User: What surface does this antibody Fv cover on the S1 motif domain of exoribonuclease 2 from Baumannia cicadellinicola subsp. Homalodisca coagulata?

Target: HIRYSAEIIDIYRNGMRIRLLDNGAIAFIPALLIHNIRDELICNQDIGIVQIQGKERYRQGDTIEVYIKEVHIDNRSIIAKIV

Starting binder: VH: EVQLVESGGGLVQPGGSLRLSCAASGFIFVPFGMNWVRQAPGKGLEWVGEIGPEFADSTTHYAESVKGRFTISRDDSKNSLYLQMNSLKTEDTAVYYCARGEQFVLLPNGEEDDDNPWGQGTTVTVSS VL: DIVMTQTPLSLSVTPGQPASISCKSSQSLPPRTNFNNFNWVLQKPGQSPQRLIYEISNRDSGVPDRFSGSGSGTDFTLKISRVEAEDVGVYYCMQSRIGYTFGQGTKLEIK

This is the structural model for those sequences.
């Protein structure tokens, strides 16, 4: 998998929107690909953080490494996963 | 227009098999989990199982009453959901509905789609 | 497994009067900032089920404001402020925290 550096730009209840630093492309990291136990994951849109088991793990503005999992050209969607 | 259309129901003997299909149209299918729900004659609604998005390995979960006998699958290239039913019992007689589940990915325009469409149902009768 | 218990199971209401349906879950269904755990579903005679309320109190599109949901923890309520003839059918509560589980249903009829 090719690795990309990305900035977390938005937190939504169902995941994180990111920008790839190399080319500016927008991708999405689904919450399900961050943590697979849904009761343990809180994506707090109001304060821009993702908590796992009550502990902050990601924050809007963080730089993370990702790889591209799927590209859906028809709906212009890029799905990414944290390395 | 958002639609879910079930098909493949029919009459089958106990111990038999049947495969149901659910064709989705009018919405982007990839972001959504999908569910099967059934309703026996004169009875309430009973969840059969769910399937997650293909990007999450199409993870499935089943009600205990069907585990080991029923298999849910999906084909996002065909906007289709399937229910394979094996070792059928008379208590599996029901109308089977598909229903759209949670949205796991934002739509490309950044919008969420909170609607919960259900199909019209397809009838399965398991009888000697 | 989470068990959902509805009361009453049958309700006969004069048009224009209020109606209230209770649902209890065997496990807590916490309010969620991120995920939907609790729903109300209506099945009108001869029709497929349709969701009315998600996330305890959010009405689905096209659902009249005479329908309201409330509750927390294990105790949830659906209220109809003024029942109309089109409201007849069977109402189910549904947890969506761990799979789905439906209550037994409440049949609403017009007196």
């Amino acid at each position: 998998h090719i690795r990309y550096s990305a900035e977390i730009i938005d937190i939504y209840r169902n995941g994180m929107r990111i920008r790839l630093l190399d080319n500016g492309a927008i991708a999405f990291i689904p919450a399900l690909l961050i943590h697979n136990i849904r009761d343990e994951l809180i994506c707090n849109q109001d304060i821009g953080i993702v908590q796992i088991q009550g502990k902050e793990r990601y924050r809007q503005g963080d730089t993370i490494e990702v790889y591209i999992k799927e590209v859906h050209i028809d709906n212009r969607s890029i799905i990414a996963k944290i390395v | 227009e958002v639609q879910l259309v079930e098909s493949g129901g029919g009459l089958v003997q106990p111990g038999g098999s049947l495969r149901l299909s659910c064709a989705a149209s009018g919405f982007i299918f990839v972001p959504f989990g999908m569910n099967w729900v059934r309703q026996a004659p004169g009875k309430g609604l009973e969840w059969v199982g769910e399937i997650g998005p293909e990007f999450a390995d199409s993870t499935t979960h089943y009600a205990e009453s069907v585990k080991g006998r029923f298999t849910i699958s999906r084909d996002d290239s065909k906007n289709s959901l399937y229910l394979q039913m094996n070792s059928l019992k008379t208590e599996d007689t029901a109308v089977y509905y598909c229903a759209r589940g949670e949205q796991f990915v934002l739509l490309p325009n950044g919008e969420e789609d909170d609607d919960n469409p259900w199909g019209q149902g397809t009838t399965v009768t398991v009888s000697s | 497994d989470i068990v959902m218990t509805q009361t009453p199971l049958s309700l006969s209401v004069t048009p224009g009067q209020p109606a209230s349906i209770s649902c209890k879950s065997s496990q807590s269904l916490p309010p969620r900032t991120n995920f939907n755990n609790f729903n109300w579903v209506l099945q009108k005679p001869g029709q497929s089920p349709q969701r009315l309320i998600y996330e305890i109190s959010n009405r689905d599109s096209g659902v009249p404001d005479r329908f309201s949901g409330s509750g927390s923890g294990t105790d949830f309520t659906l209220k109809i402020s003024r029942v109309e003839a089109e409201d007849v059918g069977v109402y189910y509560c549904m947890q969506s925290r761990i799979g789905y589980t439906f209550g037994q249903g409440t049949k609403l009829e017009i007196k």

Advisor: The heavy chain (HC) covers a largely nonpolar patch around target Y12, F28, P30, L32, L33 and I79. The light chain (LC) meets a charged area around target R13, R38 and D39. Numbering runs sequentially along each chain. All structures and binding outcomes here are computed, not measured. Each round is compared with the parent, the best design so far.

User: Is HC I28→L/LC F35→Q better, worse or the same as the starting design?

Advisor: About the same in predicted binding, so neither edit is kept. In CDR-H1, leucine rests against target N75 just as isoleucine does. In CDR-L1, glutamine only grazes target R38, where phenylalanine packs, and LC N34 loses its hold on target C43. These losses have no evident net cost.

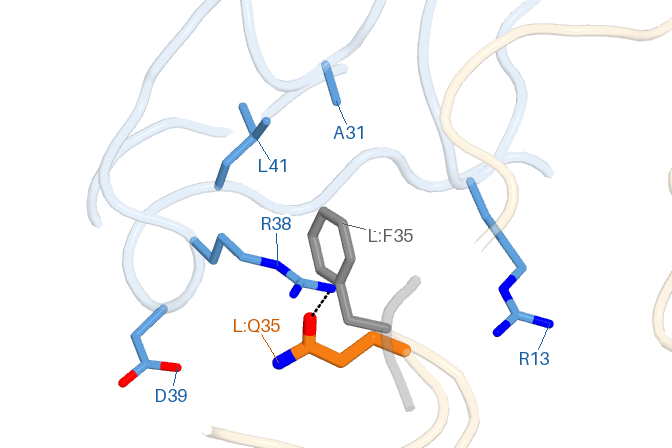
LC F35→Q near target R13, R38 and D39, with the old side chain gray, the new one orange and target residues blue. Dashes in these pictures mark polar contacts in a single prediction; the description keeps to bonds found in a majority of the models.

User: Does HC L106→I bind more tightly than the parent?

Advisor: Yes, it is predicted to bind far more tightly, and it becomes the parent. This CDR-H3 residue keeps target Y12 and F28 and adds N14. Elsewhere, HC F55 gains target L32, HC E112 gains target Y12, and HC P108 shifts from target N75 to R76. Branching nearer the backbone may fit the aromatic patch better or steady the loop.

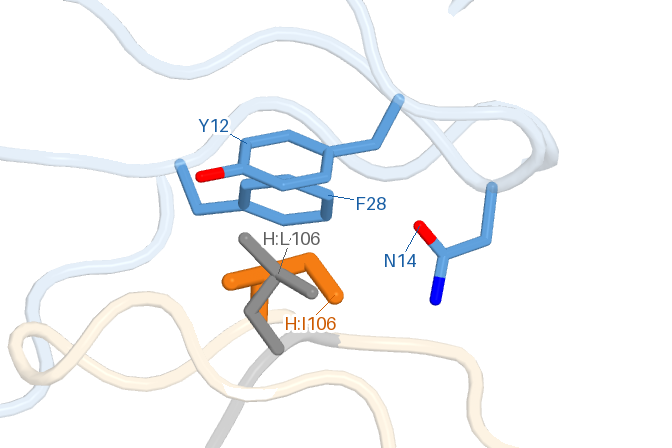
HC L106→I beside target Y12, N14 and F28.

User: With LC T33→V, would the binder hold on more firmly?

Advisor: No, about as firmly in the prediction, so the parent stays. Threonine in CDR-L1 skims target R13, R38 and I42. Valine settles against I42, but that nonpolar contact seems to add little.

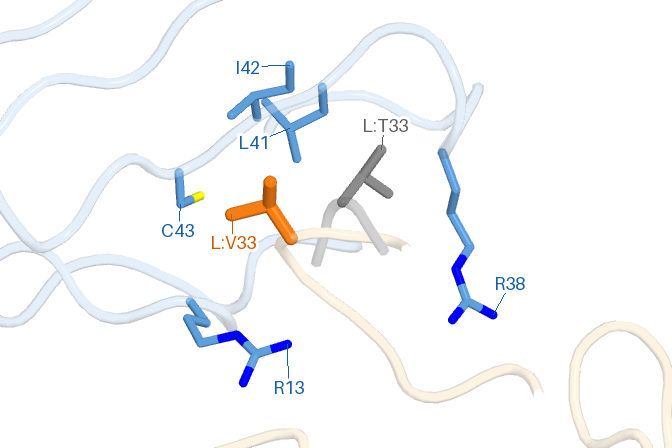
LC T33→V near target R13, R38 and I42.

User: Would HC I106→T strengthen the grip?

Advisor: No, it weakens the modelled grip. Threonine still touches target Y12 and F28 and forms a hydrogen bond to N14. That bond probably fails to repay the cost of taking a hydroxyl out of water, and isoleucine stays.

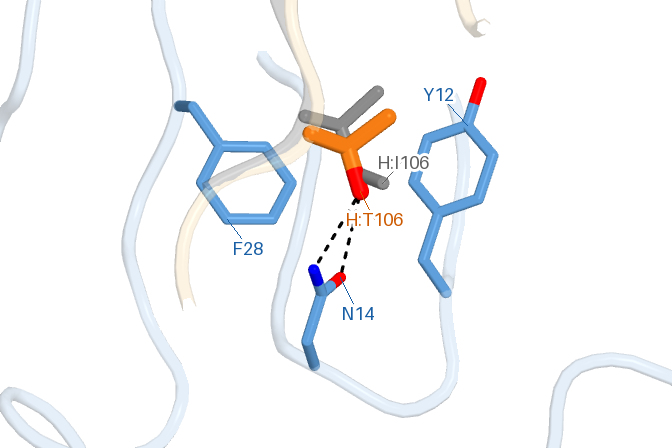
HC I106→T with target Y12, N14 and F28.

User: Is HC I106→V worth pursuing?

Advisor: Not for predicted binding, which is about unchanged, so the parent stands. Valine keeps target Y12 and F28 but loses N14, suggesting that this contact is dispensable. The position seems to prefer a side chain that is both nonpolar and beta-branched, whereas leucine and threonine each offer only one of those traits.

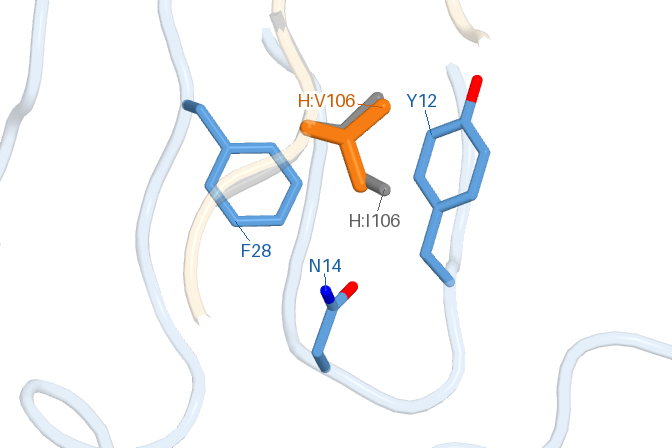
HC I106→V beside target Y12, N14 and F28.

User: Is HC V105→K/HC G110→I better, worse or the same?

Advisor: Far worse by prediction, and both edits are dropped. In the parent's CDR-H3, HC V105 lies against target F28 and I79, while HC G110 brushes target Y12 and R17. The variant cannot be placed reliably on the target. A buried charge or a crowded loop could be responsible, but this round cannot separate them.

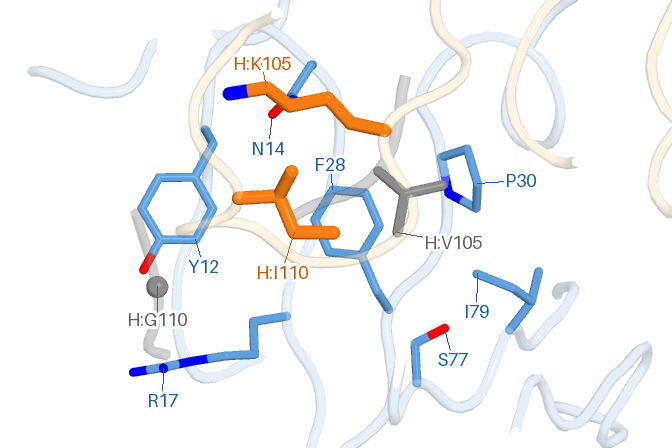
HC V105→K/HC G110→I with target Y12, R17, F28 and I79.

User: Does HC G110→P bind more tightly than the parent?

Advisor: No, computed binding is far weaker, so glycine stays. Its faint contacts with target Y12 and R17 do not explain this, and the variant has no dependable bound structure. The loop may need glycine's small size or backbone freedom.

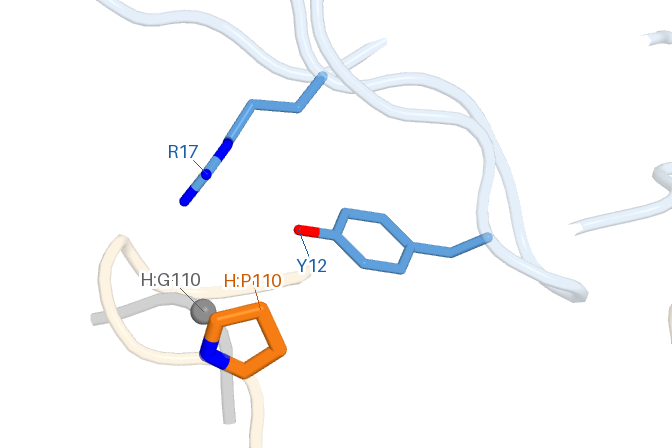
HC G110→P near target Y12 and R17.

User: With HC V30→W, would the binder hold on more firmly?

Advisor: Yes, a firmer hold is predicted, and this is the new parent. Valine in CDR-H1 reaches only target H72, while tryptophan also spans S77 and I79. The broad ring plausibly buries more surface, outweighing the contacts lost between HC F55 and target L32, HC P108 and target R76, and HC E112 and target Y12.

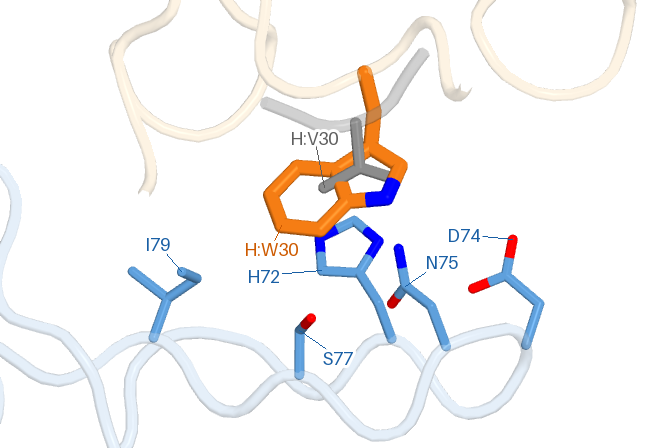
HC V30→W beside target H72, S77 and I79.

User: Would HC E54→K strengthen the grip?

Advisor: No, predicted binding stays roughly where it is, and the edit is left out. Reversing this CDR-H2 charge near target E70 looks attractive, but either side chain hardly reaches it. HC F55 regains target L32 without clear benefit.

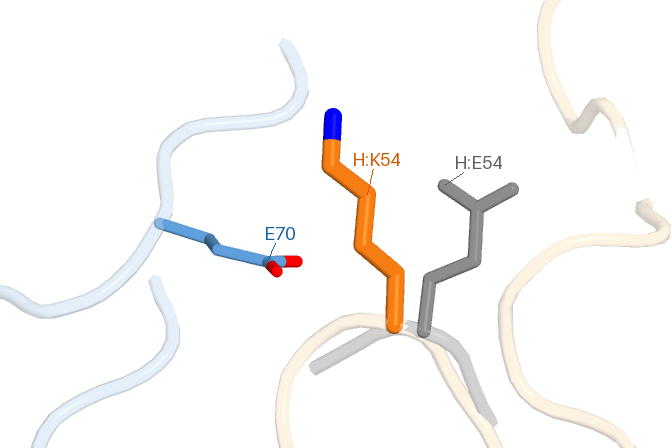
HC E54→K near target E70.

User: Is LC T33→N/LC F35→W worth pursuing?

Advisor: Yes, it is expected to bind better, and both edits join the parent. Where threonine only skims target R13, asparagine hydrogen-bonds to the backbone of R13 and C43 and leans on I42. The aromatic contact at LC 35 moves from target R38 to R13. LC N34 trades target C43 for a bond from its own backbone to target R13, and LC R32 gains packing against target R38 and a salt bridge to D39. CDR-L1 seems to resettle as a whole, so neither edit earns the credit alone.

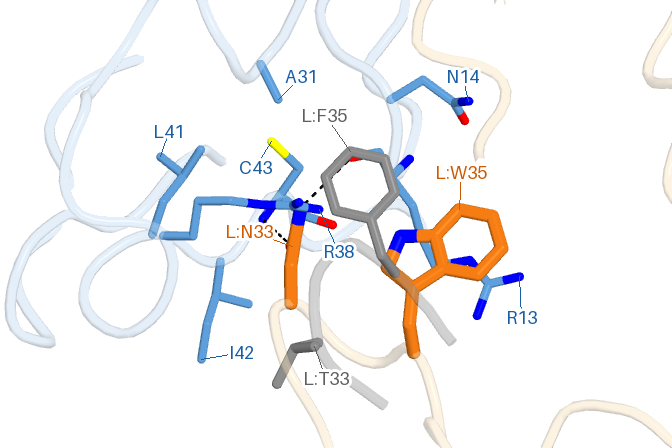
LC T33→N/LC F35→W among target R13, R38, I42 and C43.

User: Is HC E102→D/HC F104→I better, worse or the same?

Advisor: The prediction is far worse, so the parent stays. The shorter aspartate loses glutamate's salt bridge to target R38, and isoleucine gives up phenylalanine's contact with target L32. HC Q103 loses its backbone bond to target N14, and HC V105 leaves target F28 and I79. New hydrogen bonds to target N14 and N75 apparently cannot offset this disruption of CDR-H3, which either edit could cause.

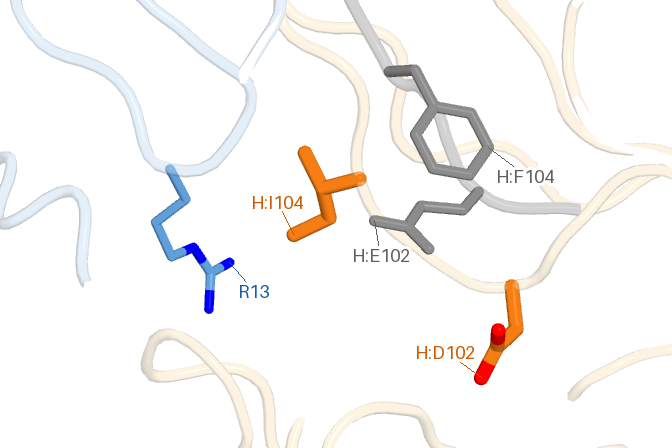
HC E102→D/HC F104→I near target R13, with the old binder laid onto the new pose.

User: Does HC F55→R bind more tightly than the parent?

Advisor: No, modelled binding is far weaker, and the edit is dropped. The CDR-H2 phenylalanine nestles against target P30, L33 and E70. Arginine yields no trustworthy placement, perhaps because its charge suits this partly nonpolar site poorly.

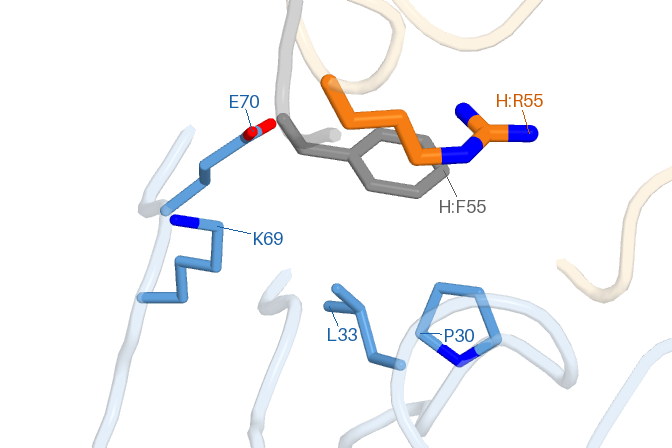
HC F55→R with target P30, L33, K69 and E70.

User: With HC W30→P/LC W35→R, would the binder hold on more firmly?

Advisor: No, less firmly by prediction, so both tryptophans stay. Proline gives up target H72, S77 and I79 and merely grazes N75. Arginine still lies against target R13 but brings positive charges together. Contacts also shift in CDR-H2 and CDR-H3, and both lost packing and repulsion may contribute.

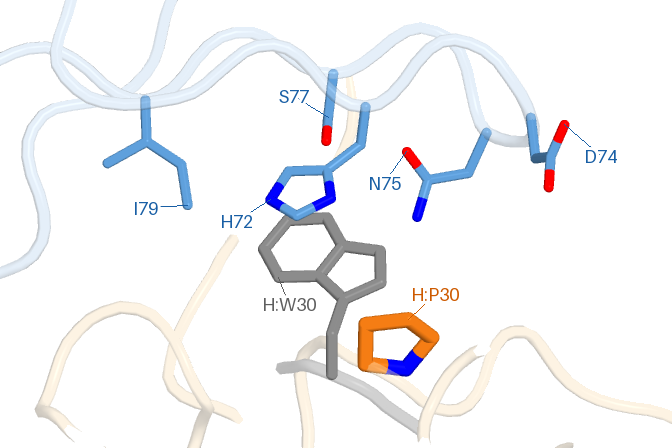
HC W30→P near target H72, N75, S77 and I79.

User: Would LC R32→K/LC N34→T strengthen the grip?

Advisor: No, the computed grip weakens, and neither edit is kept. Lysine loses arginine's packing against target R38 and its salt bridge to D39. Threonine touches target I42 but lacks asparagine's backbone bond to R13, and LC N33 loses target R13, I42 and C43. New contacts from LC W35 and LC R97 apparently do not replace that network.

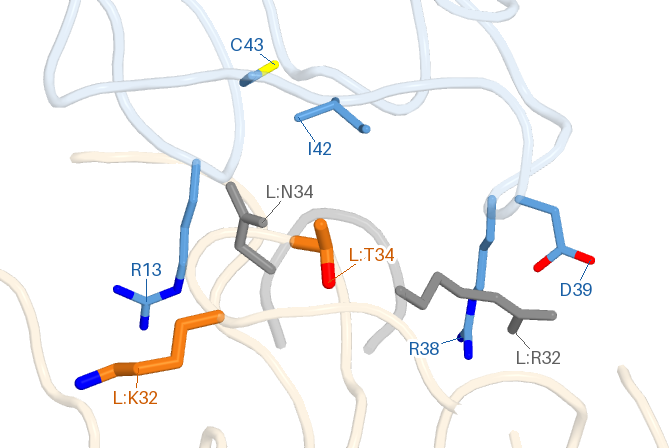
LC R32→K/LC N34→T among target R13, R38, D39 and I42.

User: Is HC D114→Y/LC W35→F worth pursuing?

Advisor: No, it is predicted to bind worse, so the parent stands. Neither residue at HC 114 in CDR-H3 touches the target consistently. Phenylalanine keeps tryptophan's contact with target R13, while LC N33 loses target I42 and some packing appears elsewhere. The contacts do not clearly explain the decline.

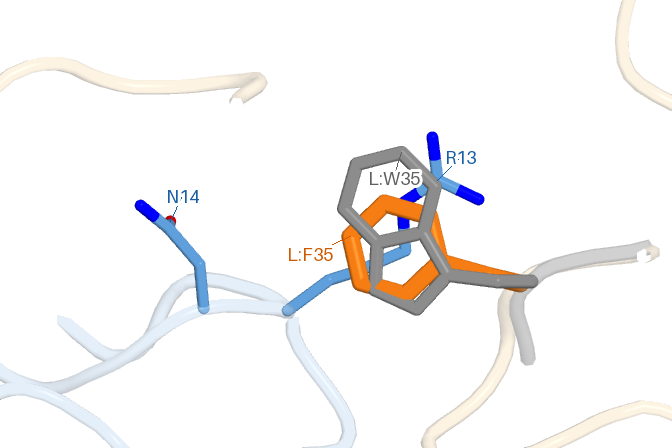
LC W35→F beside target R13 and N14.

User: Is HC F55→E better, worse or the same?

Advisor: Far worse in the prediction, so it is dropped. No reliable complex emerges. Glutamate removes the ring that covers target P30, L33 and E70, and it may also repel E70.

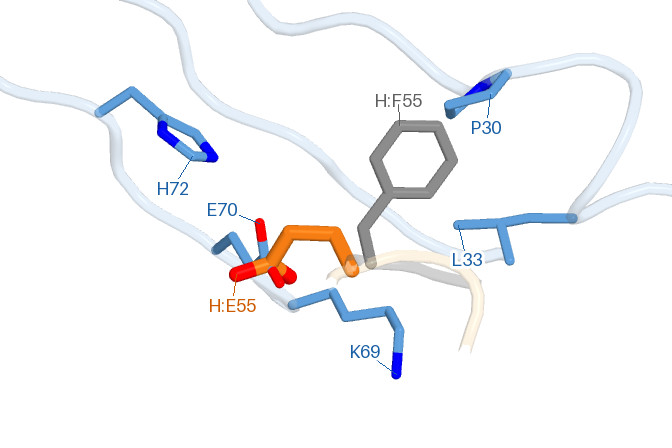
HC F55→E near target P30, L33 and E70, with the variant laid onto the parent's pose.

User: Does HC F55→V bind more tightly than the parent?

Advisor: No, predicted binding is far weaker, and phenylalanine stays. Valine touches target K69, E70 and I79 but misses P30 and L33, and HC P53 loses target L32. Being nonpolar seems insufficient here without the ring's size and shape.

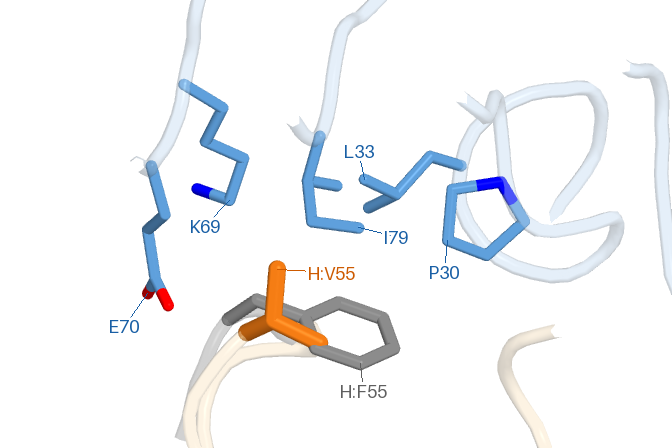
HC F55→V with target P30, L33, K69, E70 and I79.

User: Which design ranks best overall?

Advisor: The one carrying HC V30→W/HC L106→I/LC T33→N/LC F35→W. It is predicted to bind far better than the start, with a confidently modelled interface.

Its sequence: VH: EVQLVESGGGLVQPGGSLRLSCAASGFIFWPFGMNWVRQAPGKGLEWVGEIGPEFADSTTHYAESVKGRFTISRDDSKNSLYLQMNSLKTEDTAVYYCARGEQFVILPNGEEDDDNPWGQGTTVTVSS VL: DIVMTQTPLSLSVTPGQPASISCKSSQSLPPRNNWNNFNWVLQKPGQSPQRLIYEISNRDSGVPDRFSGSGSGTDFTLKISRVEAEDVGVYYCMQSRIGYTFGQGTKLEIK

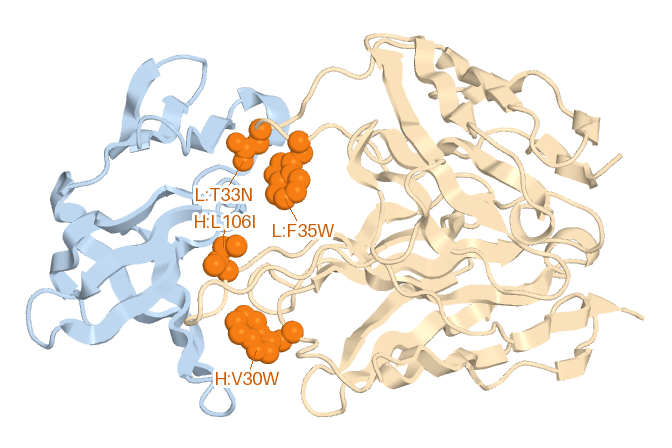
The whole complex, with the target pale blue, the binder pale orange and side chains that differ from the start as orange spheres.

User: What does this target want from a binder?

Advisor: The predictions favor well-fitted nonpolar packing from the heavy chain: phenylalanine at HC 55 against target P30 and L33, tryptophan at HC 30 across target H72, S77 and I79, and isoleucine or valine at HC 106 on target Y12 and F28. They also favor keeping HC G110 and, judging only from paired edits, HC E102, HC F104 and HC V105.

On the charged side, again from paired edits, they favor LC N33 and LC N34 for hydrogen bonds around target R13 and C43, LC W35 against target R13, and LC R32 bridging to target D39. Salt bridges from LC E55 to target R13 and LC R97 to target D39 are present but untested.

They disfavor a charged or small side chain at HC 55, a polar one at HC 106, and proline at HC 110. An added contact or a nearby opposite charge does not by itself improve predicted binding.